# Replacements in a minibinder against a YokE-like PH domain

The target was a YokE-like PH domain-containing protein from Flavobacteriaceae, possibly a single domain of it. Its site combined hydrophobic and aromatic side chains on helices and strands with neighbouring loops that offered backbone hydrogen bonds.

Target sequence: MTIQEFLDKQTRECRILFQTLNKLILDYDKLVTVEVGSIMSVKEAFVYKQDDVFKYGLTATKNYFSYHSMVMYAFPEVLDTFKRQSKGIVFQKGCFNFNTLESINISSFRLFLEASSQRDFSPVIKHYKQKKK

Starting binder, 65 residues: QLSSSSLSERQSFLIFFVMQEMMNPTFDDEEIVEALEELVEEFEEADDDEIDAILDSIEDILFGN

Folding the sequences together gives this model.
Amino acid sequence: MTIQEFLDKQTRECRILFQTLNKLILDYDKLVTVEVGSIMSVKEAFVYKQDDVFKYGLTATKNYFSYHSMVMYAFPEVLDTFKRQSKGIVFQKGCFNFNTLESINISSFRLFLEASSQRDFSPVIKHYKQKKK
Amino acid sequence: QLSSSSLSERQSFLIFFVMQEMMNPTFDDEEIVEALEELVEEFEEADDDEIDAILDSIEDILFGN
Repeated sequence: MTIQEFLDKQTRECRILFQTLNKLILDYDKLVTVEVGSIMSVKEAFVYKQDDVFKYGLTATKNYFSYHSMVMYAFPEVLDTFKRQSKGIVFQKGCFNFNTLESINISSFRLFLEASSQRDFSPVIKHYKQKKK
Repeated sequence: QLSSSSLSERQSFLIFFVMQEMMNPTFDDEEIVEALEELVEEFEEADDDEIDAILDSIEDILFGN
């Protein structure tokens, strides 16, 4: 499934949310590509990969949207400002959940994305690929 | 006093590995994949004193320890 085929199936609100957040994610991280794929039980999601390895995810369920980040597990401090300035967002160790785009404070989310992209994830990917063999 | 960095690295790697396995499973056994998924869900809600046991279980499944 292509990005456009996924977007065409969504409600307008969902489409705008995915397009808005996708643009922001790609603006700050030049090392990832995006495709439609599965994340755990969610079969159609935006999957962001660095060197063919999963790094970020953007999912929608019937109940909420989620942003997933492998960087949040390793460097939880990247969330500090975003957490303090967010309302209506449920934070977990490697993701956060929200109901609408308006829940996202865009200014603090940009800072979070910038901080996330500045963390060098290449050593983690290299170690993973070595262990996988 | 130096535990947070080391735990973060072990935690980061094990969760990273599990998430990659769920995207492209190499295990043939569906029960193993489901067990890994359940452990990640437990990890997301875990208190600090529960994390090591969850990571131990993940490591045992992934690497046979």

All structures and outcomes here were computed, and none was checked by experiment.

## Helix 2 and the helix 1 face

The first variant was Glu45→Val, at a binder helix 2 position that only grazed target Gln92 and Lys93. Predicted binding was essentially unchanged, and the starting design remained the running best. Valine was equally peripheral, and the loss of a backbone hydrogen bond from binder Glu44 to target Lys93 had no evident cost.

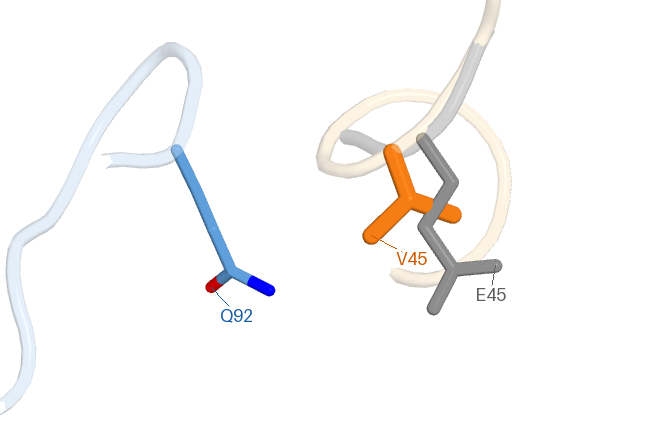
Glu45→Val beside target Gln92, with the old side chain gray, the new one orange and target residues blue. Throughout, dashed lines are the polar contacts of just the one model drawn; only those that persist from model to model count as bonds in the text.

Phe13→Ile + Phe43→Tyr changed two binder rings: Phe13 lay against target His127, Tyr128 and Lys131, while Phe43 met target Tyr73 and Lys93, bonding to the latter through its backbone. The pair was inferior by the score and was dropped. The binder could not be placed reliably, so contacts offered no explanation, and neither replacement could be blamed alone.

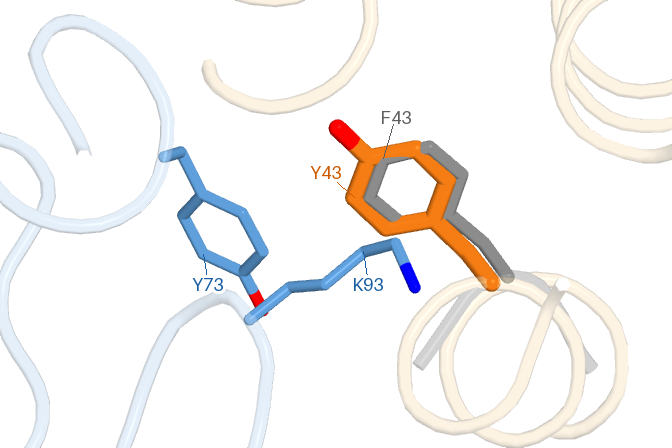
Phe43→Tyr with target Tyr73 and Lys93.

Phe16→Ile replaced a helix 1 ring that sat among target Val53, Met70, Phe121, Val124 and Tyr128. Predicted binding was much stronger, and this variant became the running best. Isoleucine touched target Met70, Tyr73 and Val124. Binder Leu7 now also reached target Tyr73, and binder Ser12 bonded to that tyrosine's backbone, although binder Met19 and Met23 lost some packing. A smaller aliphatic side chain probably let the helix settle more comfortably.

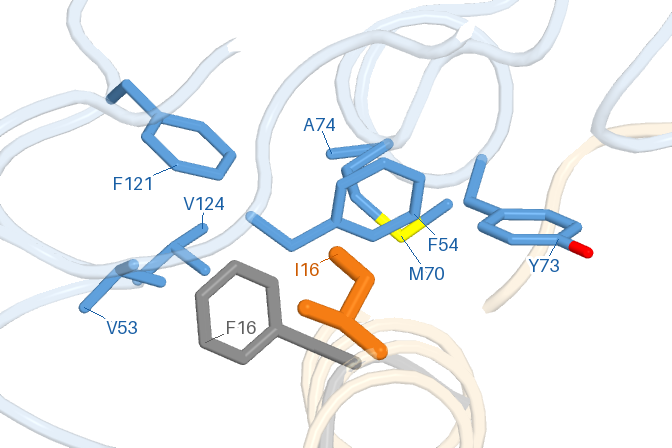
Phe16→Ile among target Val53, Met70, Tyr73, Phe121 and Val124.

## Around target Lys93 and Phe54

Ile51→Asn altered a helix 3 residue that rested on target Lys93. The predicted effect was neutral, and isoleucine stayed. Asparagine scarcely reached the lysine, suggesting that this packing contributed little.

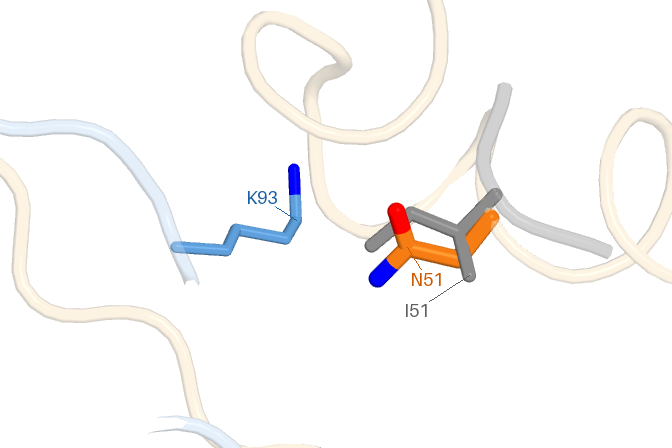
Ile51→Asn beside target Lys93.

Glu44→Asn shortened a side chain that lay against target Tyr73, Gln92 and Lys93 and hydrogen-bonded to target Tyr73 and the Lys93 and Gly94 backbone. Predicted binding was weaker, so glutamate was retained. Asparagine kept the tyrosine bond and the glutamine contact but lost the bonds to the loop. Binder Ser12 also lost its bond, while binder Glu41 gained contact with target Met40. The shorter, neutral amide probably could not engage the loop backbone as the carboxylate had.

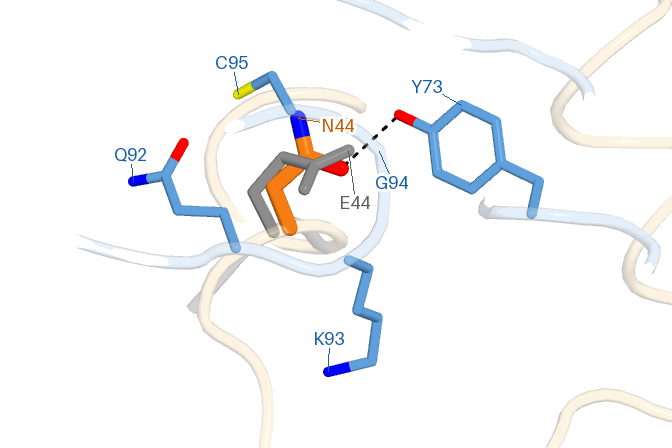
Glu44→Asn with target Tyr73, Gln92, Lys93 and Gly94.

Gln20→Asn trimmed a helix 1 amide that touched target Phe54 and Tyr128 and bonded to the former's backbone. By the score it was level with the running best, and it was not kept. Asparagine preserved these interactions and also met target Val53, so either amide length appeared sufficient.

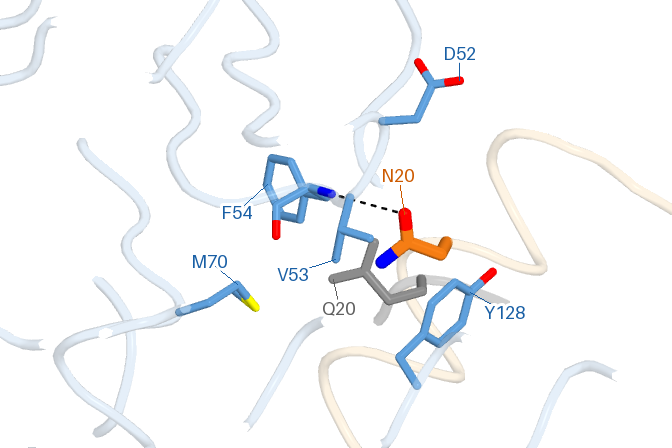
Gln20→Asn near target Val53, Phe54 and Tyr128.

## Between the target's Met40 and Lys93 loops

Glu37→Ile replaced a helix 2 residue that leaned on target Met40 and bonded to the backbone of target Ser41. The predicted effect was positive, and Ile37 joined Ile16 in the running best. Isoleucine gave up the hydrogen bond but stayed against the methionine, and binder Met19 regained contact with target Phe54. A nonpolar neighbour likely suited the methionine better than a charge did.

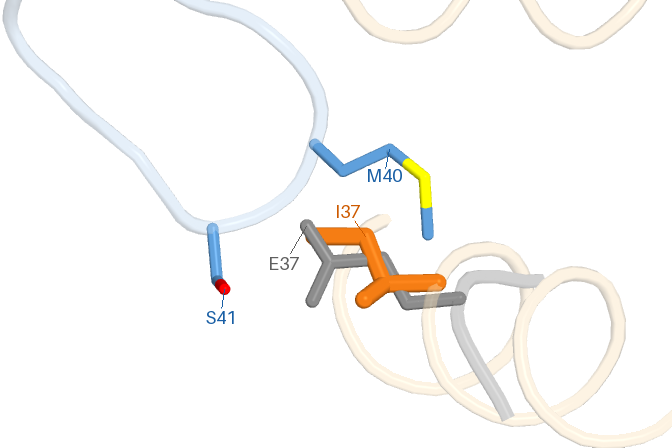
Glu37→Ile beside target Met40 and Ser41.

Ala46→Leu enlarged a binder loop residue whose backbone bonded to target Lys93. This variant was far inferior by the score and was discarded. No dependable bound arrangement emerged, so crowding of the loop by leucine remained only a guess.

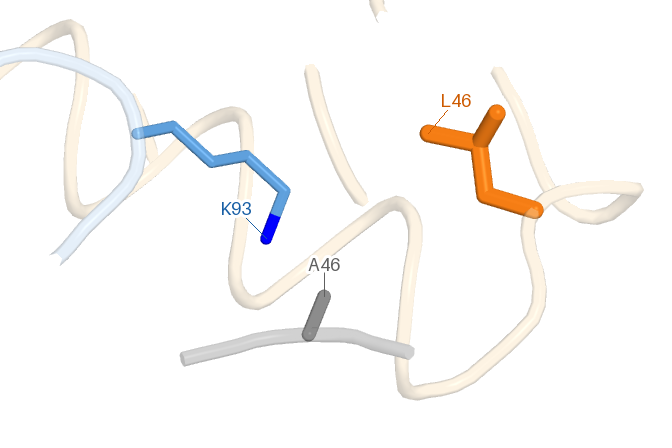
Ala46→Leu near target Lys93, with the variant laid onto the earlier design's pose.

Glu44→Tyr put a phenol in place of the carboxylate that linked target Tyr73 with the target's Lys93 and Gly94 backbone. Predicted binding was much weaker, and the running best stood. The complex was too uncertain for contacts to be read. Plausibly, a hydroxyl on a bulky ring could not reproduce the carboxylate's bonding geometry.

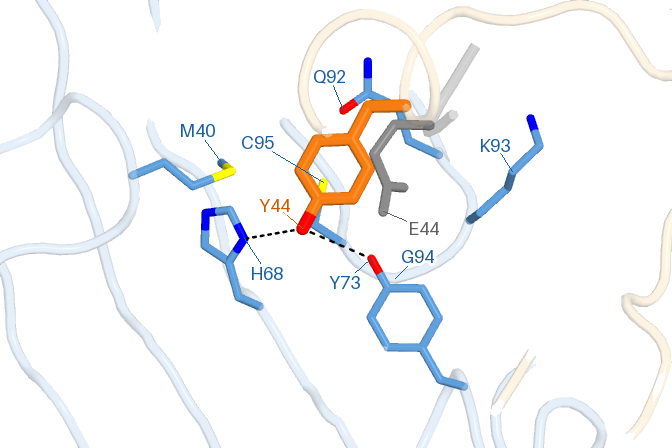
Glu44→Tyr among target Met40, Tyr73, Gln92, Lys93 and Gly94.

Val40→Glu introduced a charge where the binder's valine touched target Met40. The predicted effect was strongly negative, and valine was retained. Glutamate still met the methionine and added a hydrogen bond to target Tyr73. Contacts with that tyrosine shifted, as binder Leu7 and Ile16 left it and binder Gln11 engaged it. The cost of partly burying a charge probably outweighed the new bonds.

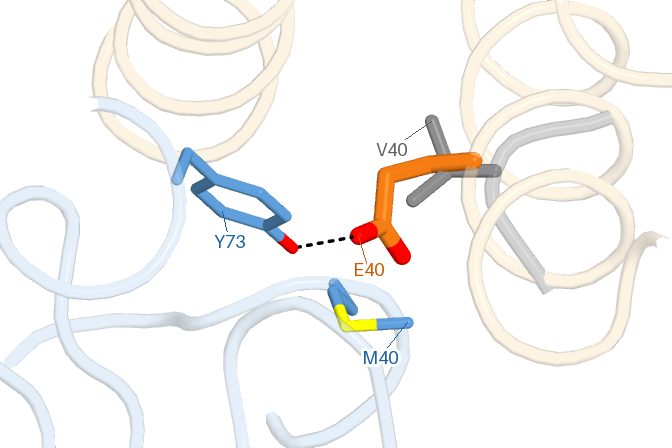
Binder Val40→Glu with target Met40 and Tyr73.

## The interface margins

Gln1→Asn + Ile32→Val changed the binder's N-terminus and a helix 2 residue, neither in lasting contact with the target. Predicted binding hardly moved, and neither was carried forward. The new residues also stayed clear of the target, which likely explained the tolerance.

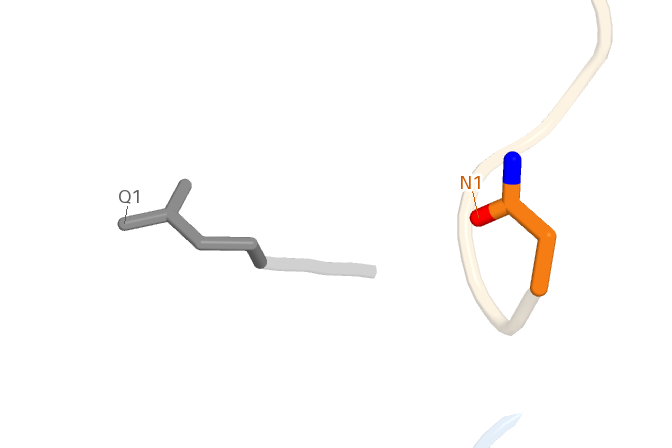
Gln1→Asn, with the old binder laid onto the new pose and no target residue near enough to draw.

Glu45→Ser returned to the position that brushed target Gln92 and Lys93. It was comparable by the score, leaving the running best unchanged. Serine remained at the fringe, and a backbone hydrogen bond between binder Glu44 and target Lys93 appeared without evident benefit.

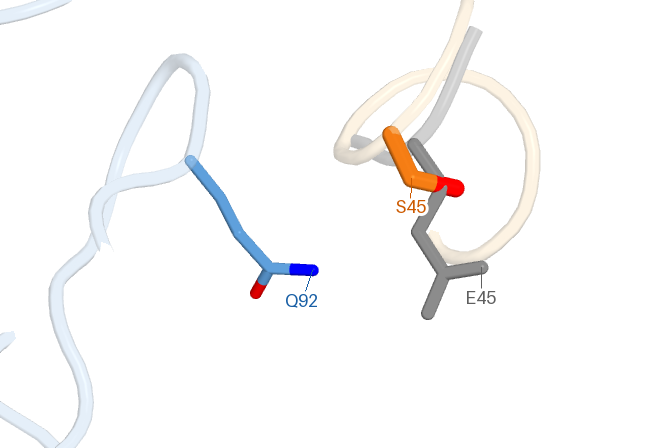
Glu45→Ser beside target Gln92.

## Helix 1 along the target's C-terminal helix

Ile16→Leu moved the branch point of the side chain touching target Met70, Tyr73 and Val124. The predicted effect was negligible, so isoleucine stayed. Leucine lay against target Val53, Phe54, Met70 and Tyr128. Since both isomers served, their advantage over phenylalanine seemed to lie in size or aliphatic character more than in branching.

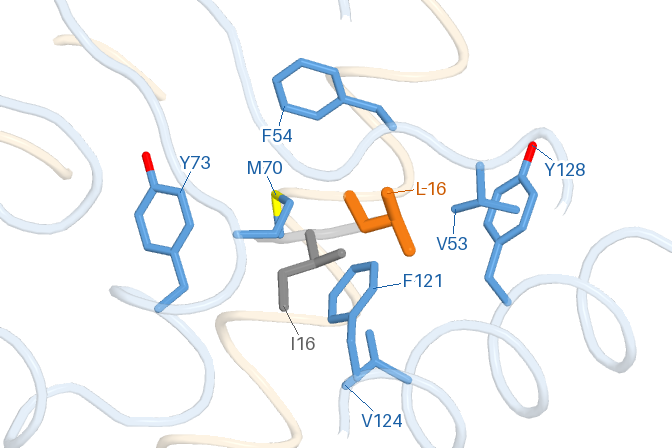
Ile16→Leu among target Val53, Phe54, Met70, Tyr73, Val124 and Tyr128.

Glu21→Phe replaced a glutamate that hydrogen-bonded to target Tyr128 in the running best. The variant was inferior by the score and was set aside. Phenylalanine found no stable partner on the target, so a polar interaction was apparently lost with no packing in return.

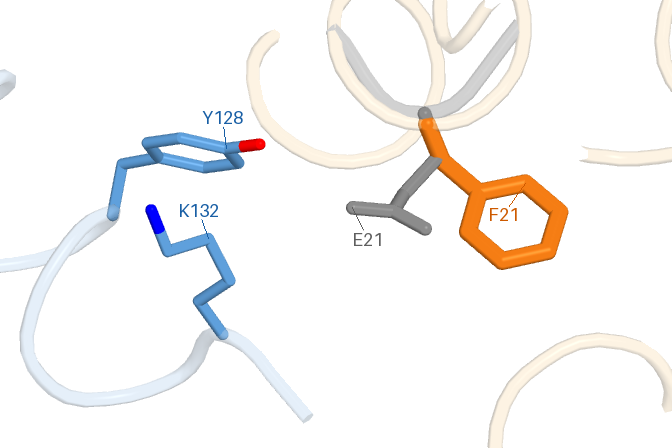
Glu21→Phe near target Tyr128 and Lys132.

Phe13→Leu exchanged a ring that by now rested on target Val124 and His127. Predicted binding was similar, and phenylalanine remained. Leucine reached the same residues, suggesting that aromaticity was dispensable here.

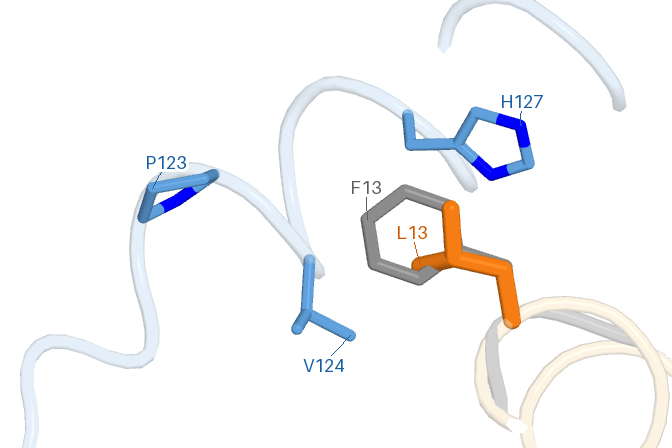
Phe13→Leu with target Pro123, Val124 and His127.

## Around target Tyr73

Glu44→Phe placed a nonpolar ring where glutamate bonded to target Tyr73 and the target's Lys93 and Gly94 backbone. The predicted effect was sharply negative, and glutamate stayed. No trustworthy placement was obtained. Together with the asparagine and tyrosine variants, this pointed to a need for glutamate's reach and hydrogen-bond acceptors.

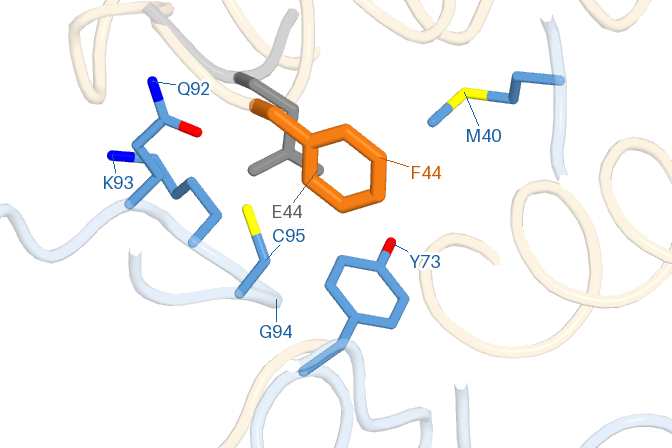
Glu44→Phe among target Tyr73, Gln92, Lys93 and Gly94.

Met19→His + Glu45→Lys changed a helix 1 residue lying against target Met40, Phe54 and Met70, along with the one skimming target Gln92 and Lys93. The pair was superior by the score and entered the running best. Histidine kept methionine's partners and added packing and a hydrogen bond with target Tyr73, while lysine stayed peripheral. The new bond was a plausible cause, but neither replacement was tried alone, and the charge reversal may have contributed.

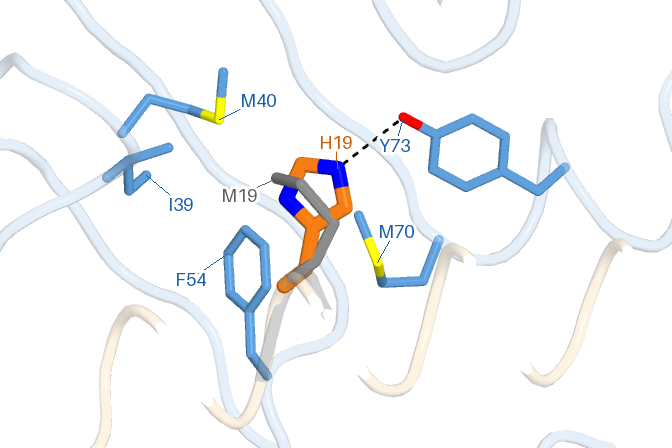
Met19→His among target Met40, Phe54, Met70 and Tyr73.

## The whole interface

The overall best design carried Phe16→Ile + Met19→His + Glu37→Ile + Glu45→Lys. Its predicted binding was much stronger than that of the starting design, and its interface was modelled with confidence.

Final sequence: QLSSSSLSERQSFLIIFVHQEMMNPTFDDEEIVEALIELVEEFEKADDDEIDAILDSIEDILFGN

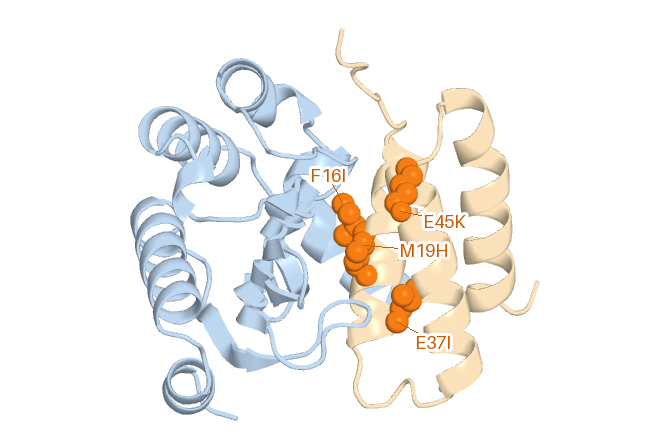
The final complex, with the target pale blue, the binder pale orange and side chains that differ from the start as orange spheres.

The predictions favored a binder that gathered helices 1 and 2 around target Tyr73 and Met40. On binder helix 1, they favored isoleucine or leucine over phenylalanine at 16, and glutamate over phenylalanine at 21, facing target Tyr128. Either amide served at 20 to bond to the target's Phe54 backbone, and phenylalanine or leucine served at 13. Histidine at 19, bonded to target Tyr73, was favored in combination with lysine at 45.

On binder helix 2, they favored nonpolar side chains at 37 and 40 against target Met40, and glutamate at 44 to bridge target Tyr73 and the target's Lys93 and Gly94 backbone. Binder positions 1, 32, 45 and 51 tolerated the replacements tried. The predictions argued against negative charge at 37 or 40, a shorter amide or an aromatic ring at 44, leucine in place of the small alanine at 46, and isoleucine at 13 combined with tyrosine at 43.